Self-Study Problems in Antibody Design: Reading a Charged Helical Site on HPr Kinase

How can one antibody surface satisfy greasy, acidic and basic patches that lie side by side? That is the chemical problem posed here by HPr kinase from Alphaproteobacteria. The site is built from helices and nearby loops. Leucine, methionine, alanine and phenylalanine offer nonpolar contact, glutamate and aspartate supply negative charge, and an arginine and a lysine supply positive charge. The binder is an antibody Fv, a heavy-chain and a light-chain variable domain. Every structure and every verdict on binding below is computed, not measured in a laboratory.

Each variant is built on the baseline, the best design so far, and its edits are carried forward only if the model prefers it. Residues are numbered sequentially along each chain, not by an antibody scheme.

Target sequence: MNEFQANGGSNGSHNGGAGNGADGGDGALRRELQIVNKRGLHARASAKFVMLAETFEADITVSRCGETVGGTSIMGLMMLAAAPGTSIEIAASGPQAQEAMEALSALVADRFGEGE

Starting heavy and light chains: VH: EVKLHQSGAELVNPGASVKISCKAPGYTSKSRWMEWVKQRPGHGLEWIGEIDLKNGETNYNEKFKDKATFTADTSSNTAYMQLSSLTSDDSAVYYCAKYPFNYWGQGTTVTVSS VL: DIELTQSPSSMYASLGERVTITCKASQDVSVFFNWFQQKPGKSPKTLIYHAYLLQDGVPSRFSGSGSGQDYSLIISSLEFEDMGIYYCLQYDEYPYTFGGGTKLELK

Predicted structure:
């Protein structure tokens, strides 16, 4: 059963599951991801993130240390300055929010395909 | 089900040019890139290149840089590929696909006669 | 160019059998990797995109696994309509490249 409400608004908190939960009052899925590649969110990693995020019918934002940028802004992602060992929060909403979250989580966990 | 619509088959003379169209439905993925792929019997699949449907930016496989030229009409969500100086090696089925290749066109057969 | 080597090049399998097709990339392509099927005279049909995601309308018996350079397409229980040629594709780095295909035939 896939009942996605892009503007659910009033759904309140969601049960604490395997990392996905609606919050923020905007109905977005949110997940915290640890940066594990050696270079962090530098130009190439940010470009791969954007190329992947753009393939989904979903609105993606990324936050770190109180700063939020668009998930399709390479310059925005680089300006978060997320180094190895730090974390980012990804928020996804829209028809493909769950697919986007799973793919972006996999990319980050795979070190953006950088080997290190 | 949801597929990109390509123009019909072409029978053309050597040395001529042909222009293939590919129209995306209005509800395909948010990706703006349209991909072009060549398939010949016994030669597998080859990526020709891509065009950004919004701003017209292109990337070509070096192998096809002197063969294919991409254009797009953003108002109709339609991409075009022109193949020039046709030879028998250009006889193939040509596909369009939307990045990340999860939606494909039905294919356009180009036959270069002698 | 990133080379994709599929194994096997062809195979026979029985209805209900678990089928695994592999694709080895010459370098890490991360999630920028697809599996698609092509039947004679038909256009490609994507089964798995971004390495793991099941394309809409594709039966759940299809799944993708692997990471780095080694990827597998798994059909948990073979159905008659699954016969055809299966290809892998990487779109991590230009030029985008395809595997040579695996022909799947009913035993």
């Amino acid at each position: 059963m896939n009942e996605f409400q892009a503007n659910g608004g009033s759904n309140g908190s969601h049960n604490g599951g395997a990392g996905n939960g609606a919050d923020g009052g905007d109905g977005a899925l949110r997940r915290e991801l640890q940066i594990v590649n050696k270079r962090g969110l530098h130009a190439r990693a940010s470009a791969k993130f954007v190329m992947l995020a753009e393939t989904f019918e979903a609105d993606i934002t990324v936050s770190r240390c109180g700063e939020t940028v668009g998930g399709t802004s390479i310059m925005g992602l680089m300006m978060l300055a997320a180094a190895p060992g730090t974390s980012i929060e990804i928020a996804a909403s829209g028809p493909q929010a769950q697919e986007a979250m799973e793919a972006l989580s996999a990319l980050v966990a795979d070190r953006f395909g950088e080997g290190e | 089900e949801v597929k990109l619509h390509q123009s019909g088959a072409e029978l053309v003379n050597p040395g001529a040019s042909v222009k293939i169209s590919c129209k995306a439905p209005g509800y395909t993925s948010k990706s703006r890139w349209m991909e072009w792929v060549k398939q010949r019997p016994g030669h597998g699949l080859e990526w020709i290149g891509e065009i950004d449907l919004k701003n017209g930016e292109t990337n070509y496989n070096e192998k096809f840089k002197d063969k294919a030229t991409f254009t797009a009409d953003t108002s109709s969500n339609t991409a075009y590929m022109q193949l020039s100086s046709l030879t028998s090696d250009d006889s193939a089925v040509y596909y369009c696909a939307k990045y990340p290749f999860n939606y494909w066109g039905q294919g356009t057969t180009v036959t270069v006669s002698s | 160019d990133i080379e994709l080597t599929q194994s096997p090049s062809s195979m026979y399998a029985s209805l209900g059998e678990r089928v695994t097709i592999t694709c080895k990339a010459s370098q890490d392509v991360s999630v920028f990797f697809n599996w698609f099927q092509q039947k004679p005279g038909k256009s490609p049909k994507t089964l798995i995109y971004h390495a793991y995601l099941l394309q809409d309308g594709v039966p759940s018996r299809f799944s993708g696994s692997g990471s780095g350079q080694d990827y597998s397409l798994i059909i948990s229980s073979l159905e008659f309509e699954d016969m055809g040629i299966y290809y892998c594709l990487q779109y991590d780095e230009y030029p985008y490249t395809f595997g040579g295909g695996t022909k799947l035939e009913l035993k």

1. Problem: Light-chain F32 sits in CDR-L1. The edit F32W keeps an aromatic side chain but makes it larger. Does the site accept it?
Solution: The edit is predicted to be strongly damaging, so F32 stays. In the baseline, F32 lies against the target's K48, L52 and L107. With W32 the model cannot settle on a placement for the binder. The larger ring system is probably too big for this spot.

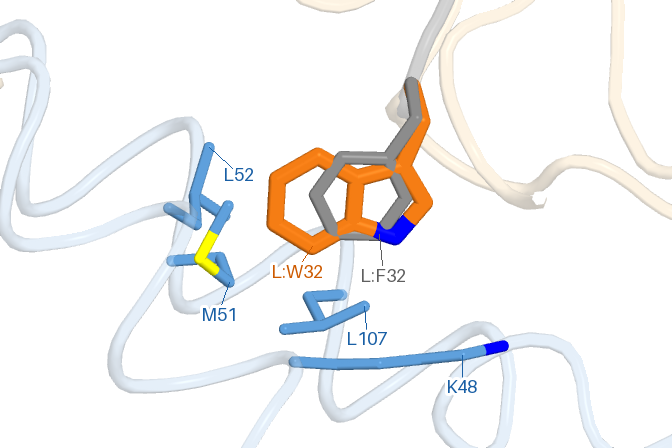
Close-up of light-chain F32W laid onto the earlier pose, with the old side chain gray, the new one orange, and the target's K48, M51, L52 and L107 blue. Each close-up shows one of several predicted models, with close polar atoms joined by dashes; the description keeps to bonds found in a majority of the models.

2. Problem: Light-chain S30 is also in CDR-L1. S30N replaces a small hydroxyl side chain with a somewhat larger amide. Is one polar group as good as another?
Solution: Not by the model, which finds the variant far less likely to bind. S30 hydrogen-bonds to the target's D110, and with N30 no reliable pose remains. Asparagine can also form hydrogen bonds, so its extra size is the likelier difficulty.

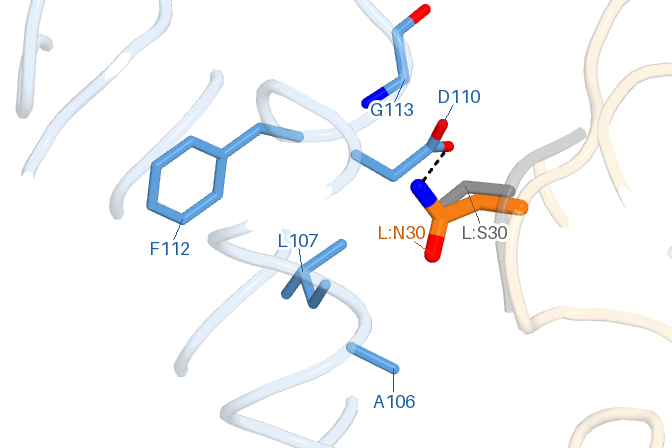
Close-up of light-chain S30N with the target's A106, L107, D110, F112 and G113.

3. Problem: Two CDR-L1 edits arrive together, light-chain D28H and S30H. They remove one negative charge and add two rings. Does this suit an acidic neighborhood?
Solution: The pair is predicted to be strongly damaging, and the baseline is unchanged. D28 had been close to the target's D110, a like-charge pairing, while touching G113. H28 only grazes G113. H30 loses the hydrogen bond of S30 to D110 and instead leans on D110, F112 and G113. The pose shifts, light-chain D92 gains a backbone hydrogen bond to K48, and heavy-chain S31 loses its contact with T55. Easing the charge clash does not rescue the design, but the two edits cannot be judged separately.

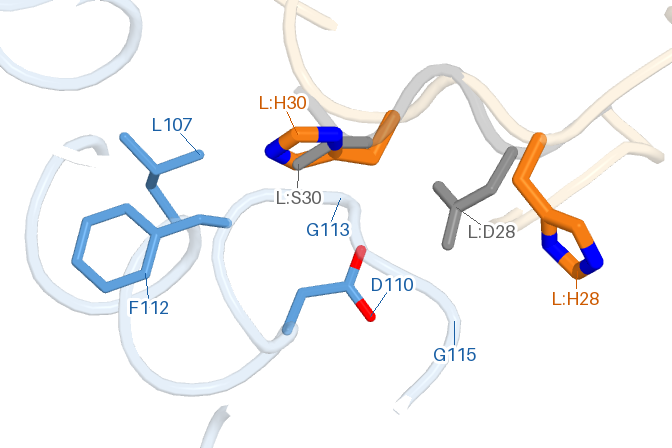
Close-up of light-chain S30H and D28H with the target's L107, D110, F112, G113 and G115.

4. Problem: Back at light-chain position 32, F32I keeps the side chain nonpolar but removes the ring. Is greasiness enough?
Solution: It appears not to be: the edit is predicted to be strongly damaging. The contacts of F32 with the target's K48, L52 and L107 have no dependable replacement, since the model loses confidence in the pose. Isoleucine is nonpolar but smaller and not aromatic, which may leave this spot poorly filled.

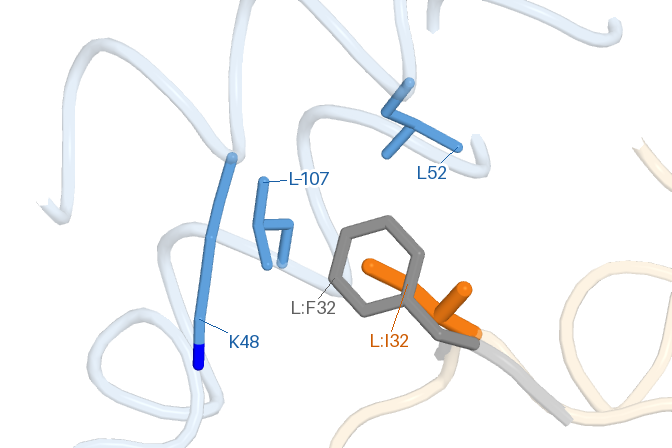
Close-up of light-chain F32I laid onto the earlier pose, with the target's K48, L52 and L107.

5. Problem: Light-chain H50 belongs to CDR-L2. H50N keeps a polar side chain but gives up the aromatic ring. Can asparagine stand in?
Solution: The model makes this variant far less likely to bind, and H50 is retained. H50 does two jobs: it touches the target's L52, T55 and F56, and it hydrogen-bonds to T55. N50 yields no trustworthy placement. A plausible reason is that asparagine, though polar, lacks the ring surface to cover the nonpolar neighbors.

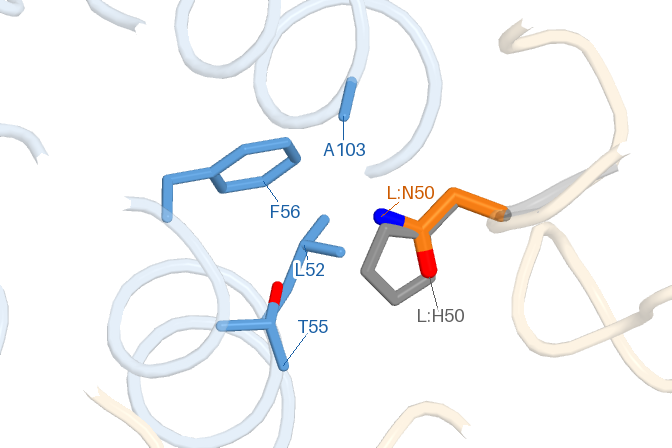
Close-up of light-chain H50N laid onto the earlier pose, with the target's L52, T55, F56 and A103.

6. Problem: Heavy-chain S31 is in CDR-H1. S31T keeps the hydroxyl and adds one methyl group. Does so small a change matter?
Solution: The edit is predicted to be advantageous, and T31 enters the baseline. S31 touched the target's T55 and shared a backbone-to-backbone hydrogen bond with E54. T31 touches both E54 and T55, although that hydrogen bond is absent from this model. The pose shifts, and neighboring heavy-chain K30 trades contact with E57 for contact with E54. The added methyl may simply provide more contact surface.

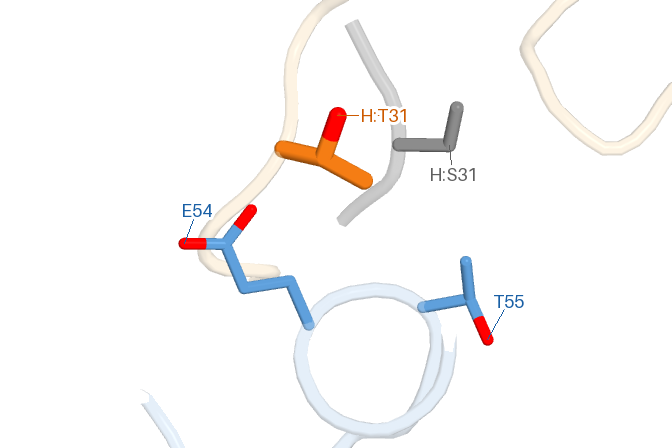
Close-up of heavy-chain S31T with the target's E54 and T55.

7. Problem: Light-chain F32T puts a small, partly polar side chain where a large nonpolar ring had been. What follows?
Solution: The variant is predicted to be strongly damaging. The ring's contacts with the target's K48, L52 and L107 are no longer supported by a confident pose. Threonine is both smaller and more polar than phenylalanine, a poor match for the two leucines. F32 remains.

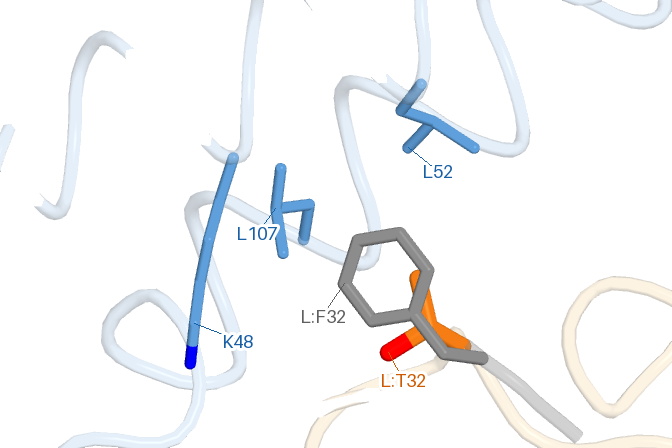
Close-up of light-chain F32T with the target's K48, L52 and L107.

8. Problem: The baseline now carries heavy-chain T31. T31Y offers a much larger, aromatic side chain. Does more surface bring more benefit?
Solution: No, the edit is predicted to be damaging, though less severely than those at light-chain position 32. T31 touches the target's E54 and T55, whereas Y31 holds no lasting contact. The pose moves, and heavy-chain K30 loses both its contact with E54 and its hydrogen bond to the backbone of A58. Tyrosine's bulk may be hard to fit here, so T31 is kept.

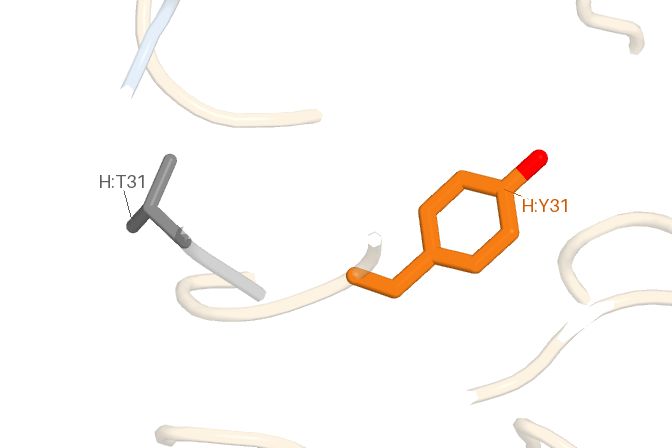
Close-up of heavy-chain T31Y, the old binder laid onto the new pose, with no target residue close enough to be drawn.

9. Problem: Heavy-chain P100 lies in CDR-H3. P100A leaves a smaller nonpolar side chain. Can the loop spare its proline?
Solution: The model says it cannot, and predicts a strongly damaging effect. P100 rests against the target's T55, and with A100 the binder's position becomes uncertain. Alanine offers less surface, but one lost contact does not fully explain so large a drop.

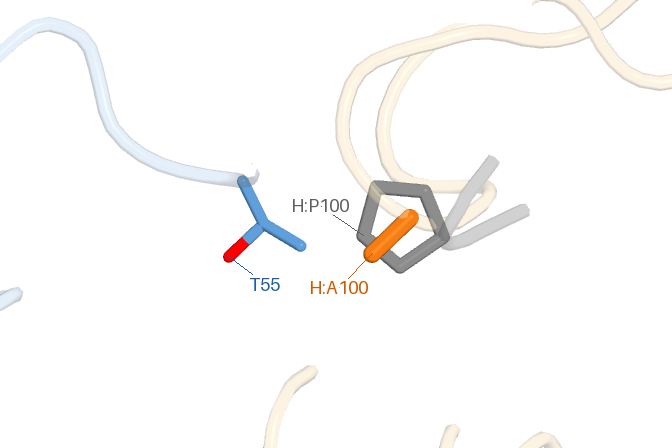
Close-up of heavy-chain P100A with the target's T55.

10. Problem: Heavy-chain E50 is in CDR-H2. E50Q removes a negative charge while nearly preserving size. Does the charge matter?
Solution: The edit is predicted to be tolerated, with essentially no change, and the baseline keeps E50. Neither E50 nor Q50 has a steady contact with the target. Elsewhere, heavy-chain T31 loses touch with T55, and light-chain V31 with L107. The neutral result fits a residue away from the direct interface.

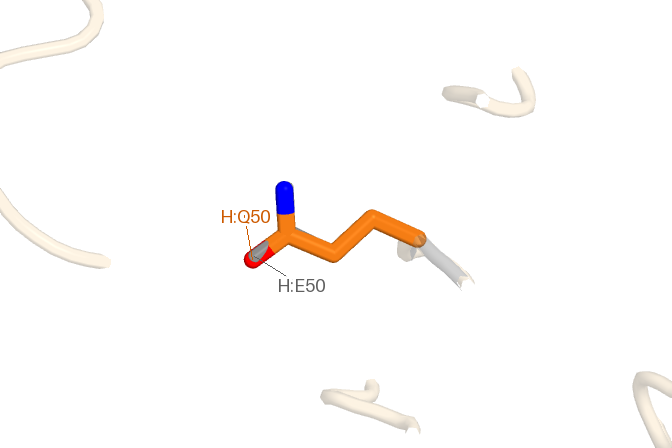
Close-up of heavy-chain E50Q, the old binder laid onto the new pose, with no target residue close enough to be drawn.

11. Problem: Heavy-chain Y99 is the CDR-H3 neighbor of P100. Y99T replaces a large aromatic side chain with a small one. Is the ring needed?
Solution: The variant is less likely to bind, by the model. Y99 touches the target's T55, while T99 has no steady partner. In a shifted pose, heavy-chain K30 swaps E54 for E57 and loses its hydrogen bond to the backbone of A58, and T31 leaves T55. Heavy-chain R32 gains a salt bridge with E54, yet this does not compensate. Threonine is probably too small to replace the ring's contact, and Y99 stays.

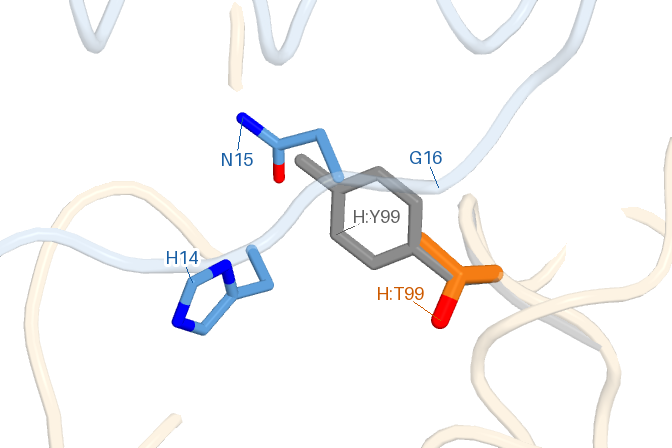
Close-up of heavy-chain Y99T, the old binder laid onto the new pose, with the target's H14, N15 and G16.

12. Problem: Light-chain L53 is in CDR-L2. L53N exchanges a nonpolar side chain for a polar one of similar size. Do the nearby acids welcome it?
Solution: The edit is predicted to be strongly damaging. L53 sits against the target's F56, E99 and E102, and N53 makes only slight contact with F56, E99 and A103. Light-chain F32 also loses L107, and D28 is no longer near D110. The likely cost is the loss of nonpolar contact, especially beside F56.

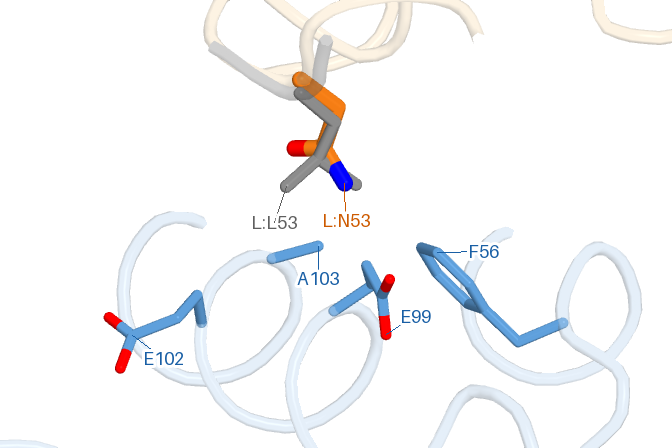
Close-up of light-chain L53N with the target's F56, E99, E102 and A103.

13. Problem: Two heavy-chain edits come together: W33Q in CDR-H1 and D52N in CDR-H2. One replaces a large ring with an amide, and the other removes a negative charge. What happens?
Solution: The pair is predicted to be advantageous, and both edits join the baseline. None of the four side chains, old or new, has a steady contact with the target. The contacts therefore do not explain the gain, and nothing here shows which edit matters.

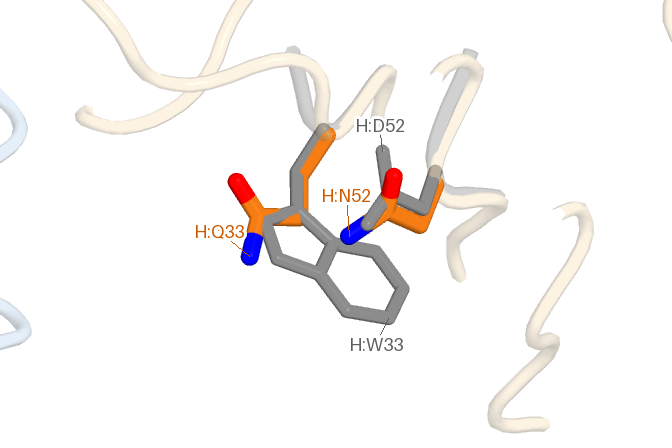
Close-up of heavy-chain W33Q and D52N, the old binder laid onto the new pose, with no target residue close enough to be drawn.

14. Problem: Light-chain S30Y places a large aromatic side chain in CDR-L1, one that still carries a hydroxyl. Does it keep what serine provides?
Solution: The edit is predicted to be strongly damaging. S30 hydrogen-bonds to the target's D110, while Y30 touches D110 and G113 without that bond. Light-chain D92 gains a backbone hydrogen bond to K48, but D28 moves away from D110 and G113, and heavy-chain T31 loses its backbone hydrogen bond with E54. The side chain is probably too large, so S30 stays.

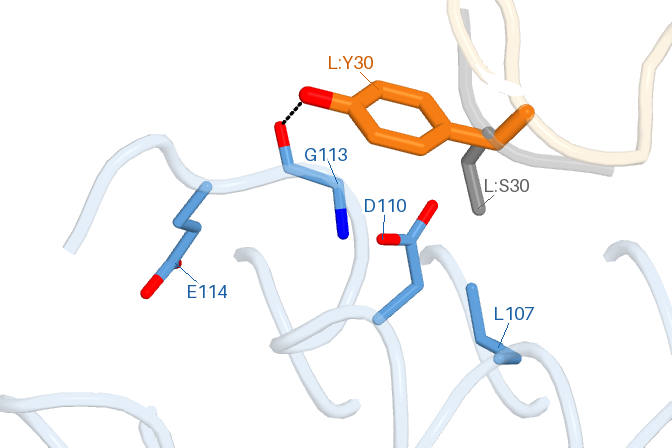
Close-up of light-chain S30Y with the target's L107, D110, G113 and E114.

15. Problem: Light-chain S30E in CDR-L1 is paired with Y52D in CDR-L2. Both edits add negative charge. Is that wise beside an acidic surface?
Solution: The model rates the pair as strongly damaging. S30 had its hydrogen bond to the target's D110, and Y52 had a glancing contact with A106. Neither E30 nor D52 is placed with confidence. Repulsion between E30 and D110 is a reasonable suspicion, but the pair does not reveal each edit's share.

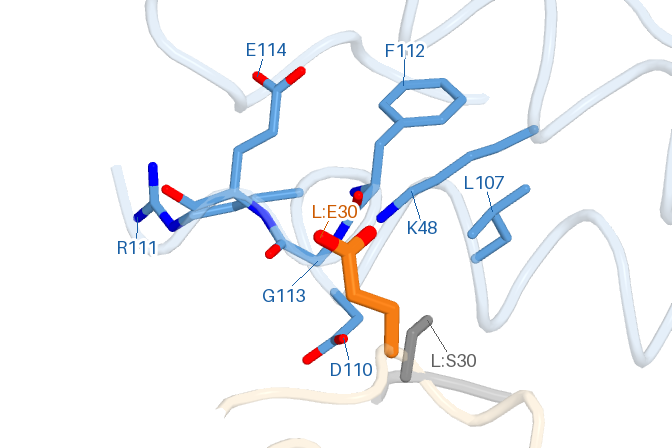
Close-up of light-chain S30E laid onto the earlier pose, with the target's K48, L107, D110, R111, F112, G113 and E114.

16. Problem: Light-chain F32Y adds just one hydroxyl to the phenylalanine ring. Is this the gentle substitution it seems?
Solution: It is predicted to be strongly damaging, and F32 is kept again. Y32 still touches the target's K48 and L107, and its side chain gains a hydrogen bond to the backbone of K48. Contact with L52 disappears, however, and the pose shifts. The added polar group probably suits this nonpolar spot poorly.

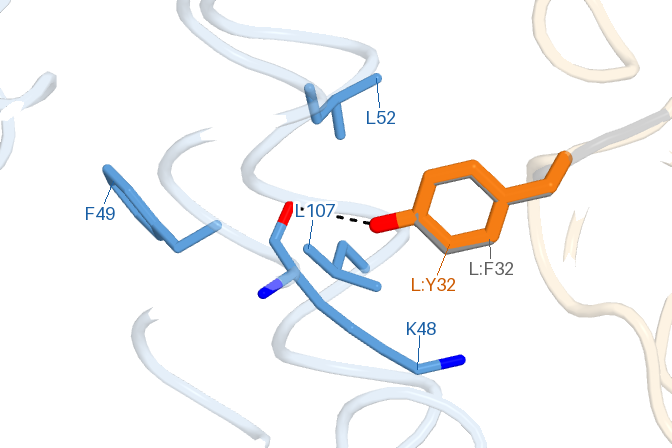
Close-up of light-chain F32Y, the old binder laid onto the new pose, with the target's K48, F49, L52 and L107.

17. Problem: Heavy-chain T31N returns to CDR-H1 with a compact amide in place of threonine's hydroxyl and methyl. Better or worse?
Solution: The edit is predicted to be advantageous, and N31 replaces T31 in the baseline. Both residues share a backbone-to-backbone hydrogen bond with the target's E54 and touch it, but N31 gives up T55. Heavy-chain T28 gains contact with E57, while K30 loses its hydrogen bond to the backbone of A58. A small polar side chain seems to suit the acidic edge, though these mixed exchanges do not fully account for the gain.

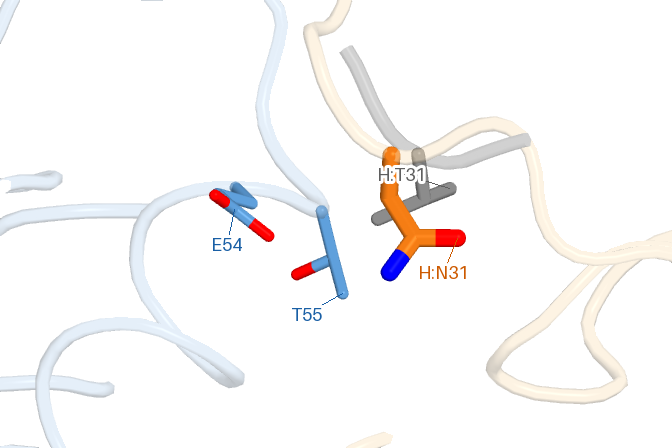
Close-up of heavy-chain T31N with the target's E54 and T55.

18. Problem: Two light-chain edits are combined: Y49G in the framework and D92E in CDR-L3. One strips away a side chain, and the other lengthens an acid without changing its charge. Do they help?
Solution: Together they are predicted to be damaging, and neither is adopted. Y49 lightly touched the target's F56, Q96 and E99, and G49 touches nothing steadily. D92 has a salt bridge with K48. E92 bridges both R44 and K48, and adds a backbone hydrogen bond to K48. More charge contacts thus accompany a worse prediction. Losing the tyrosine may contribute, but the edits are not separated.

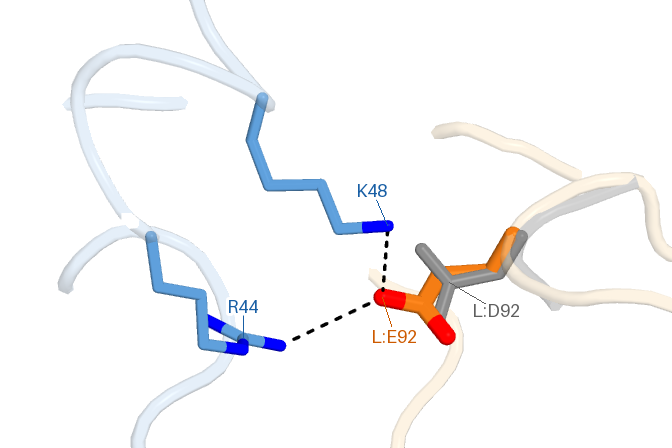
Close-up of light-chain D92E, the old binder laid onto the new pose, with the target's R44 and K48.

The best design by the model is the baseline left by variant 17. It differs from the start by heavy-chain S31N, W33Q and D52N, and is predicted to be far more likely to bind than the starting design.

Final heavy and light chains: VH: EVKLHQSGAELVNPGASVKISCKAPGYTSKNRQMEWVKQRPGHGLEWIGEINLKNGETNYNEKFKDKATFTADTSSNTAYMQLSSLTSDDSAVYYCAKYPFNYWGQGTTVTVSS VL: DIELTQSPSSMYASLGERVTITCKASQDVSVFFNWFQQKPGKSPKTLIYHAYLLQDGVPSRFSGSGSGQDYSLIISSLEFEDMGIYYCLQYDEYPYTFGGGTKLELK

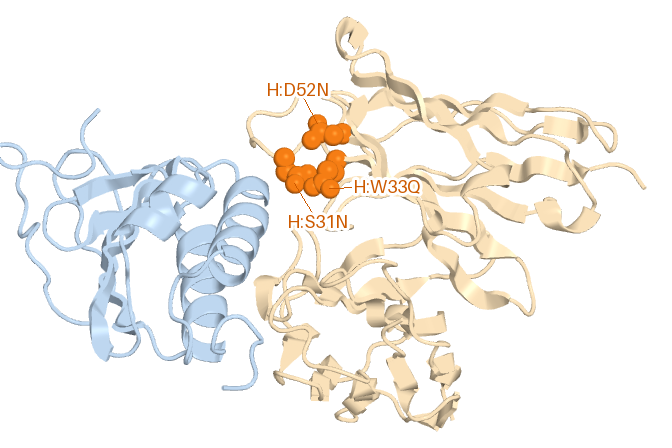
The whole final complex, with the target pale blue, the binder pale orange, and the side chains that differ from the start shown as orange spheres.

What this target wants from a binder

The predictions favor a light chain that fills the nonpolar patch precisely. Position 32 wants phenylalanine: tryptophan, isoleucine, threonine and tyrosine all fare much worse, which points to a nonpolar ring of just that size near L52 and L107. Position 53 favors leucine beside F56, and position 50 favors histidine, which combines ring contact with a hydrogen bond to T55.

Near D110, light-chain position 30 favors small serine. Asparagine and tyrosine fail there alone, and histidine and glutamate fail in paired edits, so bulk and added negative charge both look risky. In the final model, light-chain D92 and E93 form salt bridges with K48 and R44. Acids suit these basic residues, but the paired test at position 92 gives no clear ruling on length.

On the heavy chain, position 31 favors a compact polar residue near E54. Threonine improves on serine, asparagine improves on threonine, and tyrosine is worse than threonine. In CDR-H3, the predictions favor keeping Y99 and P100 against T55. Away from direct contact, E50Q is neutral, while W33Q and D52N help as a pair for reasons the contacts do not show.

The broad advice is to match size first, keep nonpolar side chains on the leucines and F56, and place acids only where the target is basic. An extra hydrogen bond or salt bridge is no guarantee of a better prediction.